# A nanobody against an ABM domain protein

The surface this nanobody covers, on an ABM domain-containing protein from Burkholderiales, spans a helical stretch, a proline-bearing loop and neighbouring strands. It offers nonpolar patches alongside charged and polar side chains. All structures and binding outcomes here are predictions from modelled interfaces, not measurements.

Target sequence: MNITRINTFVAKDGMEKSLREFLVSIVPLVEQSQGCASCQLLQNQHKPNEFILIEAWDSVSAHKASLKNIPPEKFSVVAPMLANPPTGSYYAAQI

Starting nanobody: QVQLQESGGGLVQAGGSLRLSCAASGNISSFILMGWYRQAPGKEREFVAAITRSGYIWYADSVKGRFTISRDNAKNTVYLQMNSLKPEDTAVYYCASGFGDYWGQGTQVTVSS

Computed backbone of the complex, before any changes:
Amino acid sequence: MNITRINTFVAKDGMEKSLREFLVSIVPLVEQSQGCASCQLLQNQHKPNEFILIEAWDSVSAHKASLKNIPPEKFSVVAPMLANPPTGSYYAAQI
Amino acid sequence: QVQLQESGGGLVQAGGSLRLSCAASGNISSFILMGWYRQAPGKEREFVAAITRSGYIWYADSVKGRFTISRDNAKNTVYLQMNSLKPEDTAVYYCASGFGDYWGQGTQVTVSS
Repeated sequence: MNITRINTFVAKDGMEKSLREFLVSIVPLVEQSQGCASCQLLQNQHKPNEFILIEAWDSVSAHKASLKNIPPEKFSVVAPMLANPPTGSYYAAQI
Repeated sequence: QVQLQESGGGLVQAGGSLRLSCAASGNISSFILMGWYRQAPGKEREFVAAITRSGYIWYADSVKGRFTISRDNAKNTVYLQMNSLKPEDTAVYYCASGFGDYWGQGTQVTVSS
């Protein structure tokens, strides 16, 4: 029943620091969401504009429900920092 | 629960235009992000265009200047206007919501030379 969500964020050139600061600020909000067991922010060492959030959730439904609680104002702030829209997928553990 | 249904695909000659529509069964104003993706036979699904609730827009480089994404919150619909179509635009076009949480079944676009 546990599920991993991996979200990818790619900053525009010159925006990686701003994107990092934004993502750091939202990690506690994600971690406090109903059904979230953990949230980790990572930066690709060879592609410094690329960040991922690895999130452990009780269920796909819990993650989807958490998206309804995102203030629209926060996404309006981050969108101009991004080279493309964020992407993400659900992953089930195999071992 | 949201369902997405694409329409407006078809066969068109190169240089022509098509307008795709994506009707949502749920309220699309609750989604931060809506977008269009496409998949040609034997290729990976690729990003085409996306629009945020506040109106911020991204386009893939391959479609900039030719495609226009828009949304009509009153009609609960997202559109993709495709102009100056090329054979390379031939694909199944998918509407997606959120960060890939919901996907439509796709609509075929075929551009003949």

Residues are numbered sequentially along each chain, without an antibody numbering scheme. Every replacement is in the binder, and each mutant is compared with the parent, the best design so far.

## CDR1 and the rim of the interface

Problem 1. Identify the impact of Leu33→Val, in CDR1, on predicted binding strength.

Solution. Predicted strength is about the same, and the parent stays. Leu33 rests against the target's Pro85, whereas the shorter valine meets the target's Phe75. One nonpolar contact replaces another, which may explain the tie. The binder's Asp101 also loses hydrogen bonds to the target's Lys64 and Tyr90, with no evident net cost.

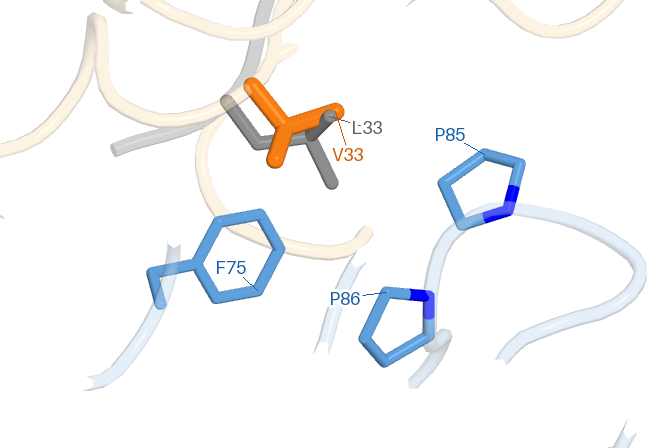
Leu33→Val near the target's Phe75, Pro85 and Pro86, with the old side chain gray, the new one orange and target residues blue. Here and below, any dashes link polar atoms that lie close in one sampled model; some don't hold up in repeat predictions, and the text doesn't count them.

Problem 2. Would Ser29→Phe/Ser54→Glu/Tyr56→Phe/Asp101→Glu likely compromise the hold on the target?

Solution. Unlikely: the hold is predicted to tighten, and this mutant becomes the parent. Position 29, in CDR1, has no stable partner before or after. In CDR2, Glu54 keeps serine's hydrogen bond to the target's Ser76, while Phe56 still covers the target's Ala79 and Pro80 but lacks tyrosine's bond to Lys12.

In CDR3, Glu101 keeps the salt bridge to the target's Arg5 and the bond to Lys64, loses the bond to Tyr90, and lies against Arg5, His63, Lys64 and Leu67. The binder's Phe31, Ile32 and Phe99 gain contacts with the target's Leu67, Pro72 and Asn7, respectively. This comparison cannot credit any single replacement.

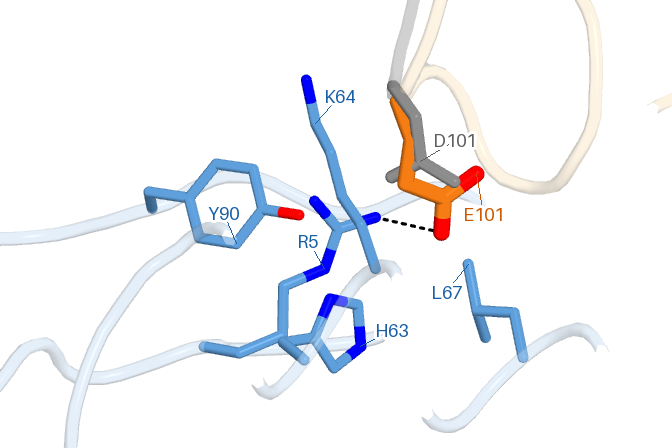
Asp101→Glu with the target's Arg5, His63, Lys64, Leu67 and Tyr90.

Problem 3. Characterise the effect of Glu101→Asp on modelled binding.

Solution. Favourable: modelled binding improves, and this mutant is the new parent. Aspartate keeps only the salt bridge to the target's Arg5, giving up glutamate's packing and its backbone bond to the target's Lys64. The binder's Phe31 also leaves the target's Leu67. These losses do not explain the gain, though the shorter acid may form the charge pair with less loss of freedom. The previous improvement probably arises despite Glu101.

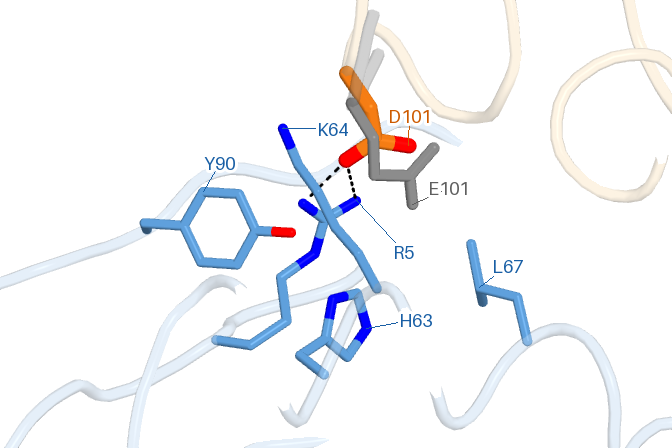
Glu101→Asp with the target's Arg5, His63, Lys64, Leu67 and Tyr90.

Problem 4. Does Leu33→Gly/Glu54→Phe/Phe56→Gln/Asp101→Asn improve complementarity with the target?

Solution. No: predicted binding is far worse, and the parent stays. The mutant has no reliable bound position, so only the old contacts can guide us. Glycine removes the side chain touching the target's Phe75 and Pro85, and Phe54 cannot make a side-chain hydrogen bond to Ser76. Gln56 puts a polar group at the target's Ala79 and Pro80, and Asn101 lacks the charge that pairs with Arg5. Any of these could contribute.

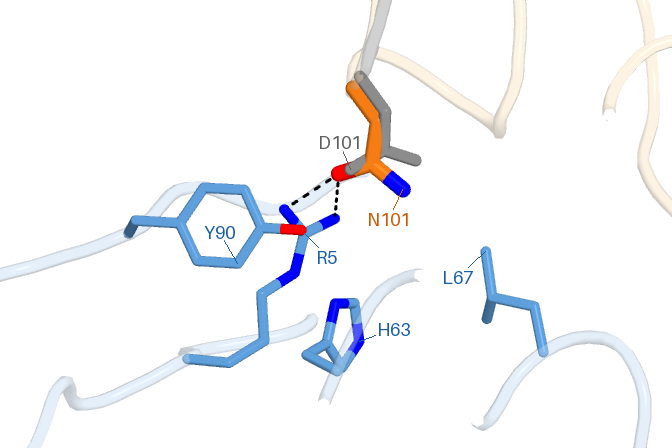
Asp101→Asn with the target's Arg5, His63, Leu67 and Tyr90.

Problem 5. Claim: the Phe29→Gln mutant and the parent are expected to bind about equally. True or false?

Solution. False: the mutant is expected to bind far worse and is set aside. In the current parent, Phe29 lies against the target's Leu67 and Lys68, while glutamine finds no lasting partner. The binder's Glu54 also loses its bond to the target's Ser76, and the binder's Phe99 parts from the target's Asn7 and Phe9. The ring may therefore help seat the whole nanobody.

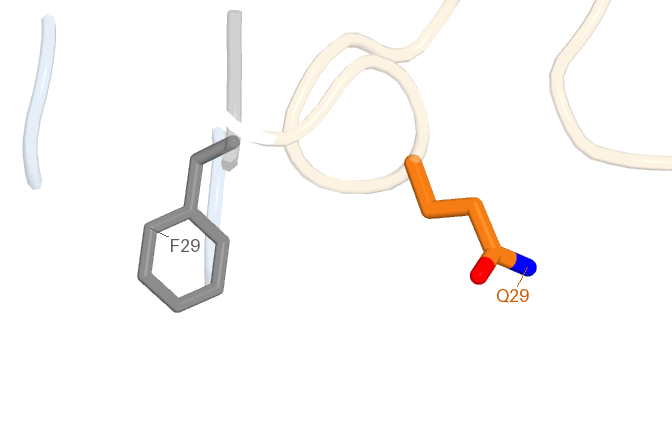
Phe29→Gln, with the old binder laid onto the new pose and no target residue close enough to draw.

## CDR2 and CDR1 along the helical face and loop

Problem 6. In predicted binding, is Glu54→Ser an improvement or a regression?

Solution. Neither: it is predicted to perform on par, so Glu54 stays. Both side chains hydrogen-bond to the target's Ser76. A hydroxyl apparently serves this partner as well as a carboxylate, suggesting that neither length nor negative charge matters much here.

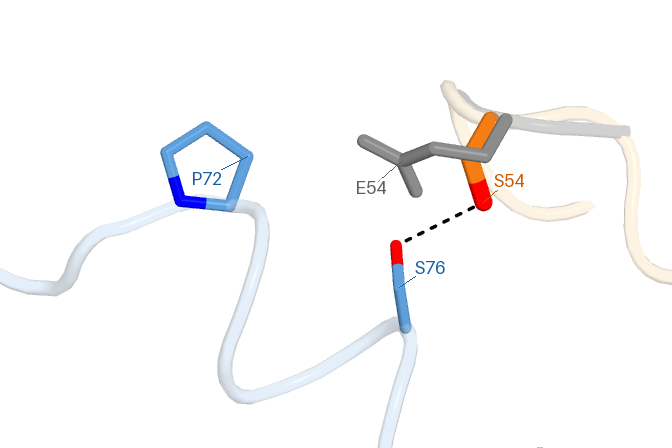
Glu54→Ser with the target's Pro72 and Ser76.

Problem 7. Identify the impact of Trp58→Tyr, in CDR2, on computed binding strength.

Solution. Computed strength falls sharply, and tryptophan stays. Trp58 spans the target's Phe75, Ala79, Leu82, Asn84 and Pro85 and hydrogen-bonds to the Leu82 backbone. Tyrosine bonds to the Ala79 backbone instead and touches Leu82 through Pro85, but misses Phe75. Elsewhere, the binder's Asn27 gains the target's Lys68, and the binder's Phe99 loses the target's Asn7. The broader indole probably bridges helix and loop in a way one ring cannot.

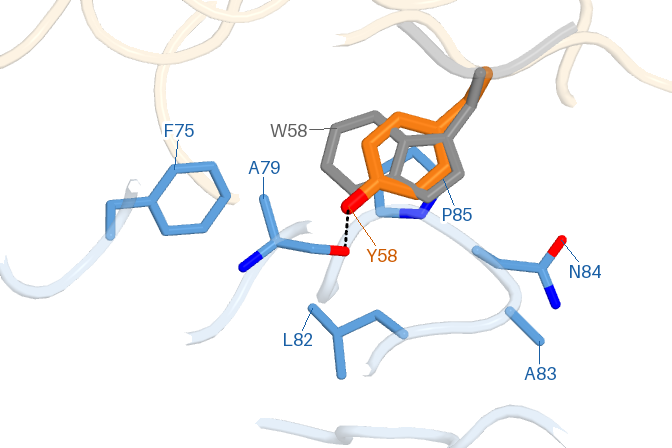
Trp58→Tyr with the target's Phe75, Ala79, Leu82, Ala83, Asn84 and Pro85.

Problem 8. Would Phe29→Asp likely compromise the hold on the target?

Solution. Yes: the predicted hold weakens, and the parent stays. Aspartate gives up the ring's contacts with the target's Leu67 and Lys68 and forms no stable salt bridge with that lysine. The binder's Phe99 again loses the target's Asn7 and Phe9. This site seems to reward covering the lysine's hydrocarbon stem more than offering it an opposite charge.

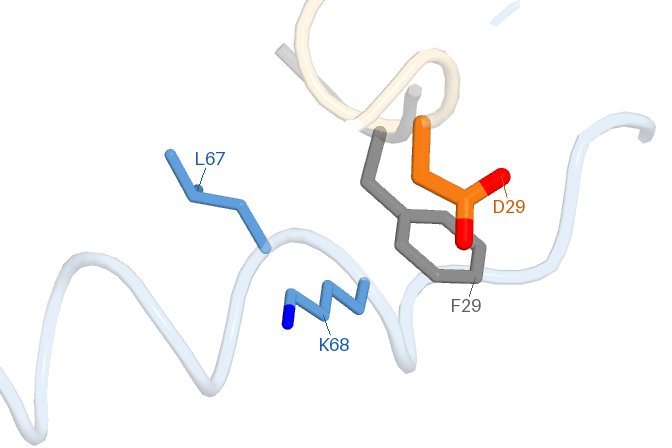
Phe29→Asp with the target's Leu67 and Lys68.

Problem 9. Characterise the effect of Ala50→Pro, in CDR2, on modelled binding.

Solution. Unfavourable: modelled binding suffers, so alanine stays. Both residues touch the target's Pro85, but the surroundings shift. The binder's Leu33 moves from the target's Pro85 to Pro86, its Phe47 gains the target's Asn84, and its Phe99 loses the target's Asn7. Proline restricts the backbone and lacks an amide hydrogen, which may distort this closely fitted patch.

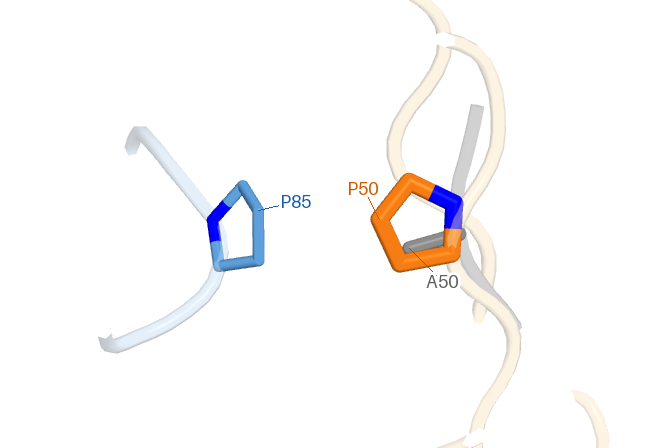
Ala50→Pro with the target's Pro85.

Problem 10. Does Phe29→Ile improve complementarity with the target?

Solution. No: predicted binding worsens, and Phe29 stays. Isoleucine still reaches the target's Leu67 and Lys68, yet the binder's Phe99 loses the target's Asn7. Taken with the glutamine and aspartate mutants, this suggests that nonpolar character alone is insufficient and that the ring's size or flat shape matters.

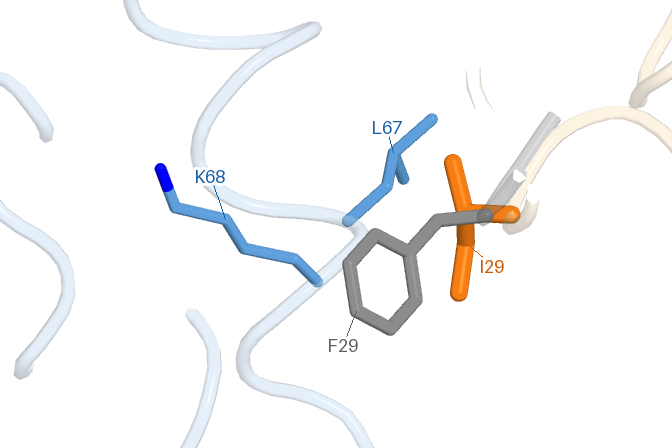
Phe29→Ile with the target's Leu67 and Lys68.

Problem 11. Claim: Arg53→Phe/Phe56→Glu/Trp58→Tyr/Asp101→Tyr leaves expected binding about equal to the parent's. True or false?

Solution. False: expected binding is far worse, and the mutant is dropped. No dependable arrangement of the complex emerges. Arg53, in CDR2, has no stable partner to lose, but Glu56 brings charge to the target's nonpolar Ala79 and Pro80, and Tyr101 cannot form the salt bridge to Arg5. Trp58→Tyr is already very costly alone, so the other replacements cannot be judged separately.

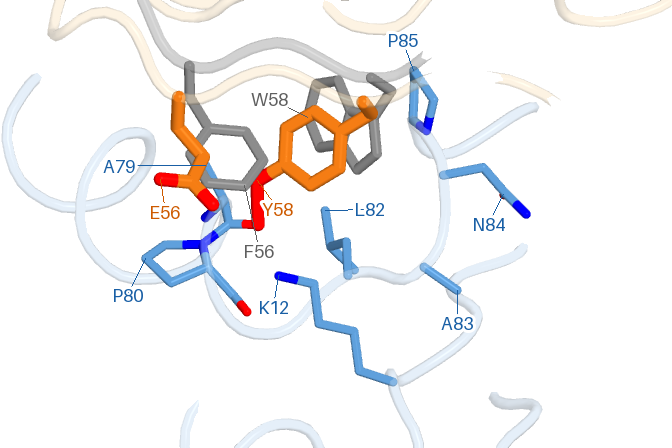
Trp58→Tyr/Phe56→Glu with the target's Lys12, Ala79, Pro80, Leu82, Ala83, Asn84 and Pro85.

## The cluster around the target's Phe75

Problem 12. In predicted binding, is Thr52→Tyr, in CDR2, an improvement or a regression?

Solution. It is a large predicted regression, and threonine stays. Thr52 simply touches the target's Phe75. Tyrosine keeps that contact, lies against Ser76, and hydrogen-bonds to Ser76 and the Pro72 backbone. However, the binder's Ile32 loses the target's Phe75, its Glu54 loses the bond to Ser76, and its Phe99 loses Asn7. The bulky ring probably wins its contacts by displacing its neighbours.

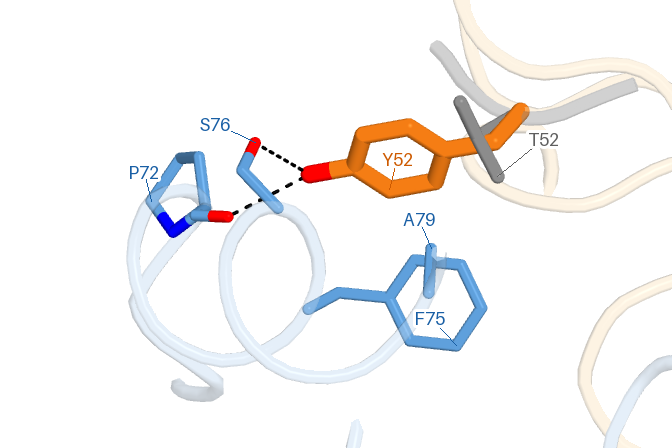
Thr52→Tyr with the target's Pro72, Phe75, Ser76 and Ala79.

Problem 13. Identify the impact of Thr52→Phe on computed binding strength.

Solution. Computed strength drops steeply, and the parent stays. Phenylalanine adds the target's Ala79 to threonine's Phe75 contact, but the binder's Leu33 and Trp58 both lose Phe75, and its Phe99 loses the target's Asn7. Since rings with and without a hydroxyl fare poorly, bulk is the likely problem.

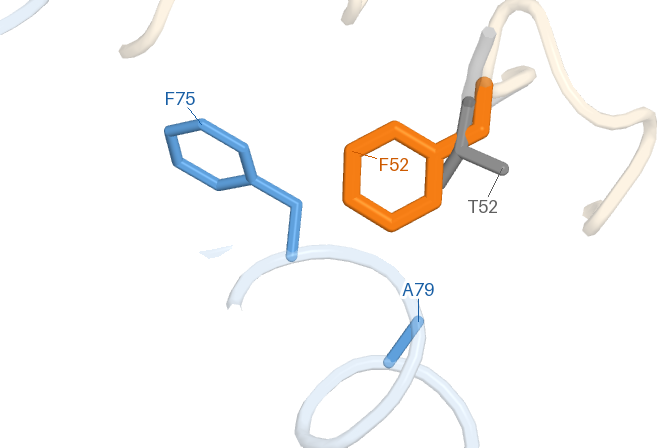
Thr52→Phe with the target's Phe75 and Ala79.

Problem 14. Would Ile32→Val/Leu33→Phe/Glu54→Arg/Tyr102→Pro likely compromise the hold on the target?

Solution. Yes: the predicted hold is far weaker, and none of these is kept. Val32 retains the target's Phe75, and Phe33 adds Pro86 to leucine's Phe75 and Pro85 contacts. Arg54 only grazes the target's Ser76 in place of a hydrogen bond, while Pro102, in CDR3, abandons the target's Lys64. The binder's Thr52, Trp58 and Phe99 all lose Phe75. Crowding by Phe33 is plausible, but this mutant does not isolate it.

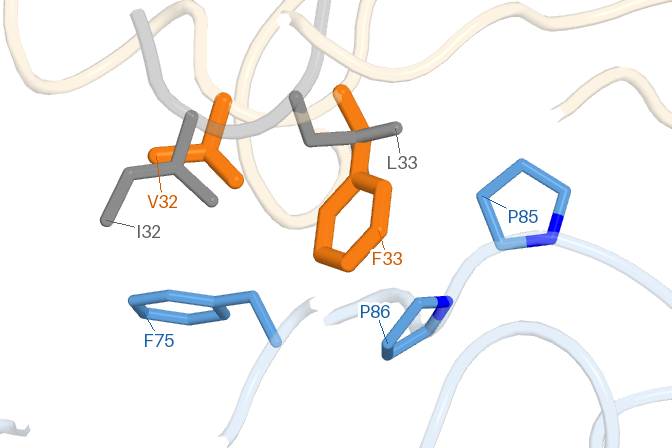
Leu33→Phe/Ile32→Val with the target's Phe75, Pro85 and Pro86.

## CDR3 beside the strands and helix

Problem 15. Characterise the effect of Gly100→Pro on modelled binding.

Solution. Favourable: modelled binding improves, and this mutant becomes the parent. Glycine has no stable partner, proline only brushes the target's Gly88, and the binder's Leu33 loses the target's Pro85. Direct contacts hardly explain the gain. Proline may instead stiffen CDR3 in a shape that presents the binder's Phe99 and Asp101 well.

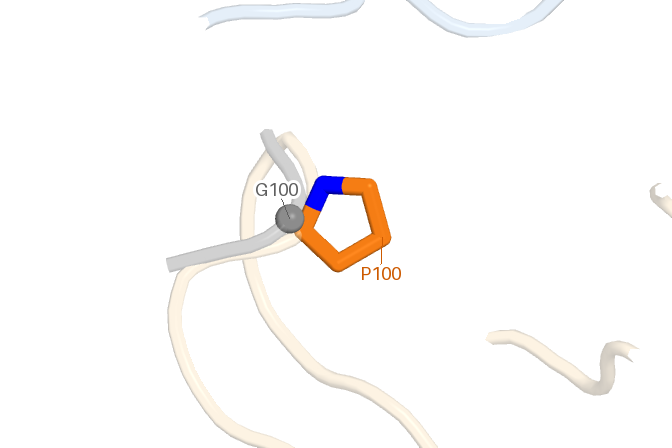
Gly100→Pro, with no target residue close enough to draw.

Problem 16. Does Tyr102→Asp improve complementarity with the target?

Solution. No: predicted binding is essentially unchanged, so tyrosine stays. Tyr102 lies against the target's Lys64 and hydrogen-bonds to it, whereas aspartate forms a salt bridge with it. The two ways of engaging this lysine appear about equally useful.

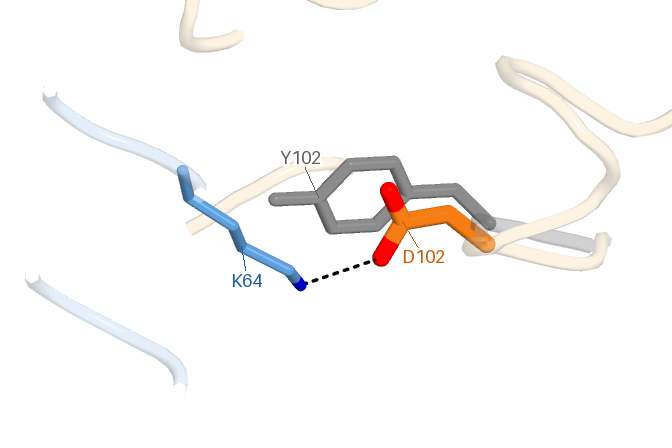
Tyr102→Asp with the target's Lys64.

## What this target wants from a binder

The best design is mutant 15, carrying Ser29→Phe/Ser54→Glu/Tyr56→Phe/Gly100→Pro relative to the start. It is predicted to bind far better than the starting nanobody, with a confidently modelled interface.

Final sequence: QVQLQESGGGLVQAGGSLRLSCAASGNIFSFILMGWYRQAPGKEREFVAAITREGFIWYADSVKGRFTISRDNAKNTVYLQMNSLKPEDTAVYYCASGFPDYWGQGTQVTVSS

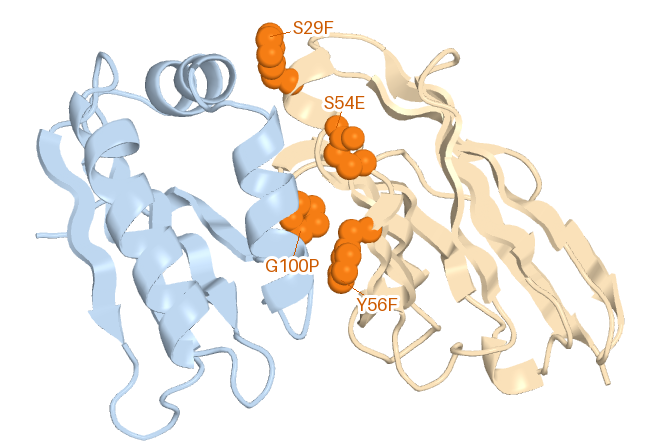
The whole final complex, with the target pale blue, the binder pale orange and side chains that differ from the start as orange spheres.

The predictions favour a closely fitted nonpolar centre. The binder's Ile32, Leu33 and compact Thr52 meet the target's Phe75, while its Ala50 and framework Phe47 meet Pro85. The binder's Trp58 covers the target's helix-to-loop junction and bonds to the Leu82 backbone. Its Phe99, never replaced, touches the target's Asn7, Phe9, Phe75 and Pro86 through Gly88, with a backbone-to-backbone hydrogen bond to Gly88.

Around that centre, the predictions favour phenylalanine at binder position 29 against the target's Lys68, proline at 100, and a short acid at 101 facing the target's Arg5. The binder's Phe56 covers the target's Ala79 and Pro80, though its individual benefit is untested. Binder position 54 accepts serine or glutamate, and 102 accepts tyrosine or aspartate.

The predictions disfavour aromatic bulk at binder position 52, proline at 50, tyrosine at 58, and glutamine, aspartate or isoleucine at 29. Extra contacts at one position seem to count for little when they unseat its neighbours.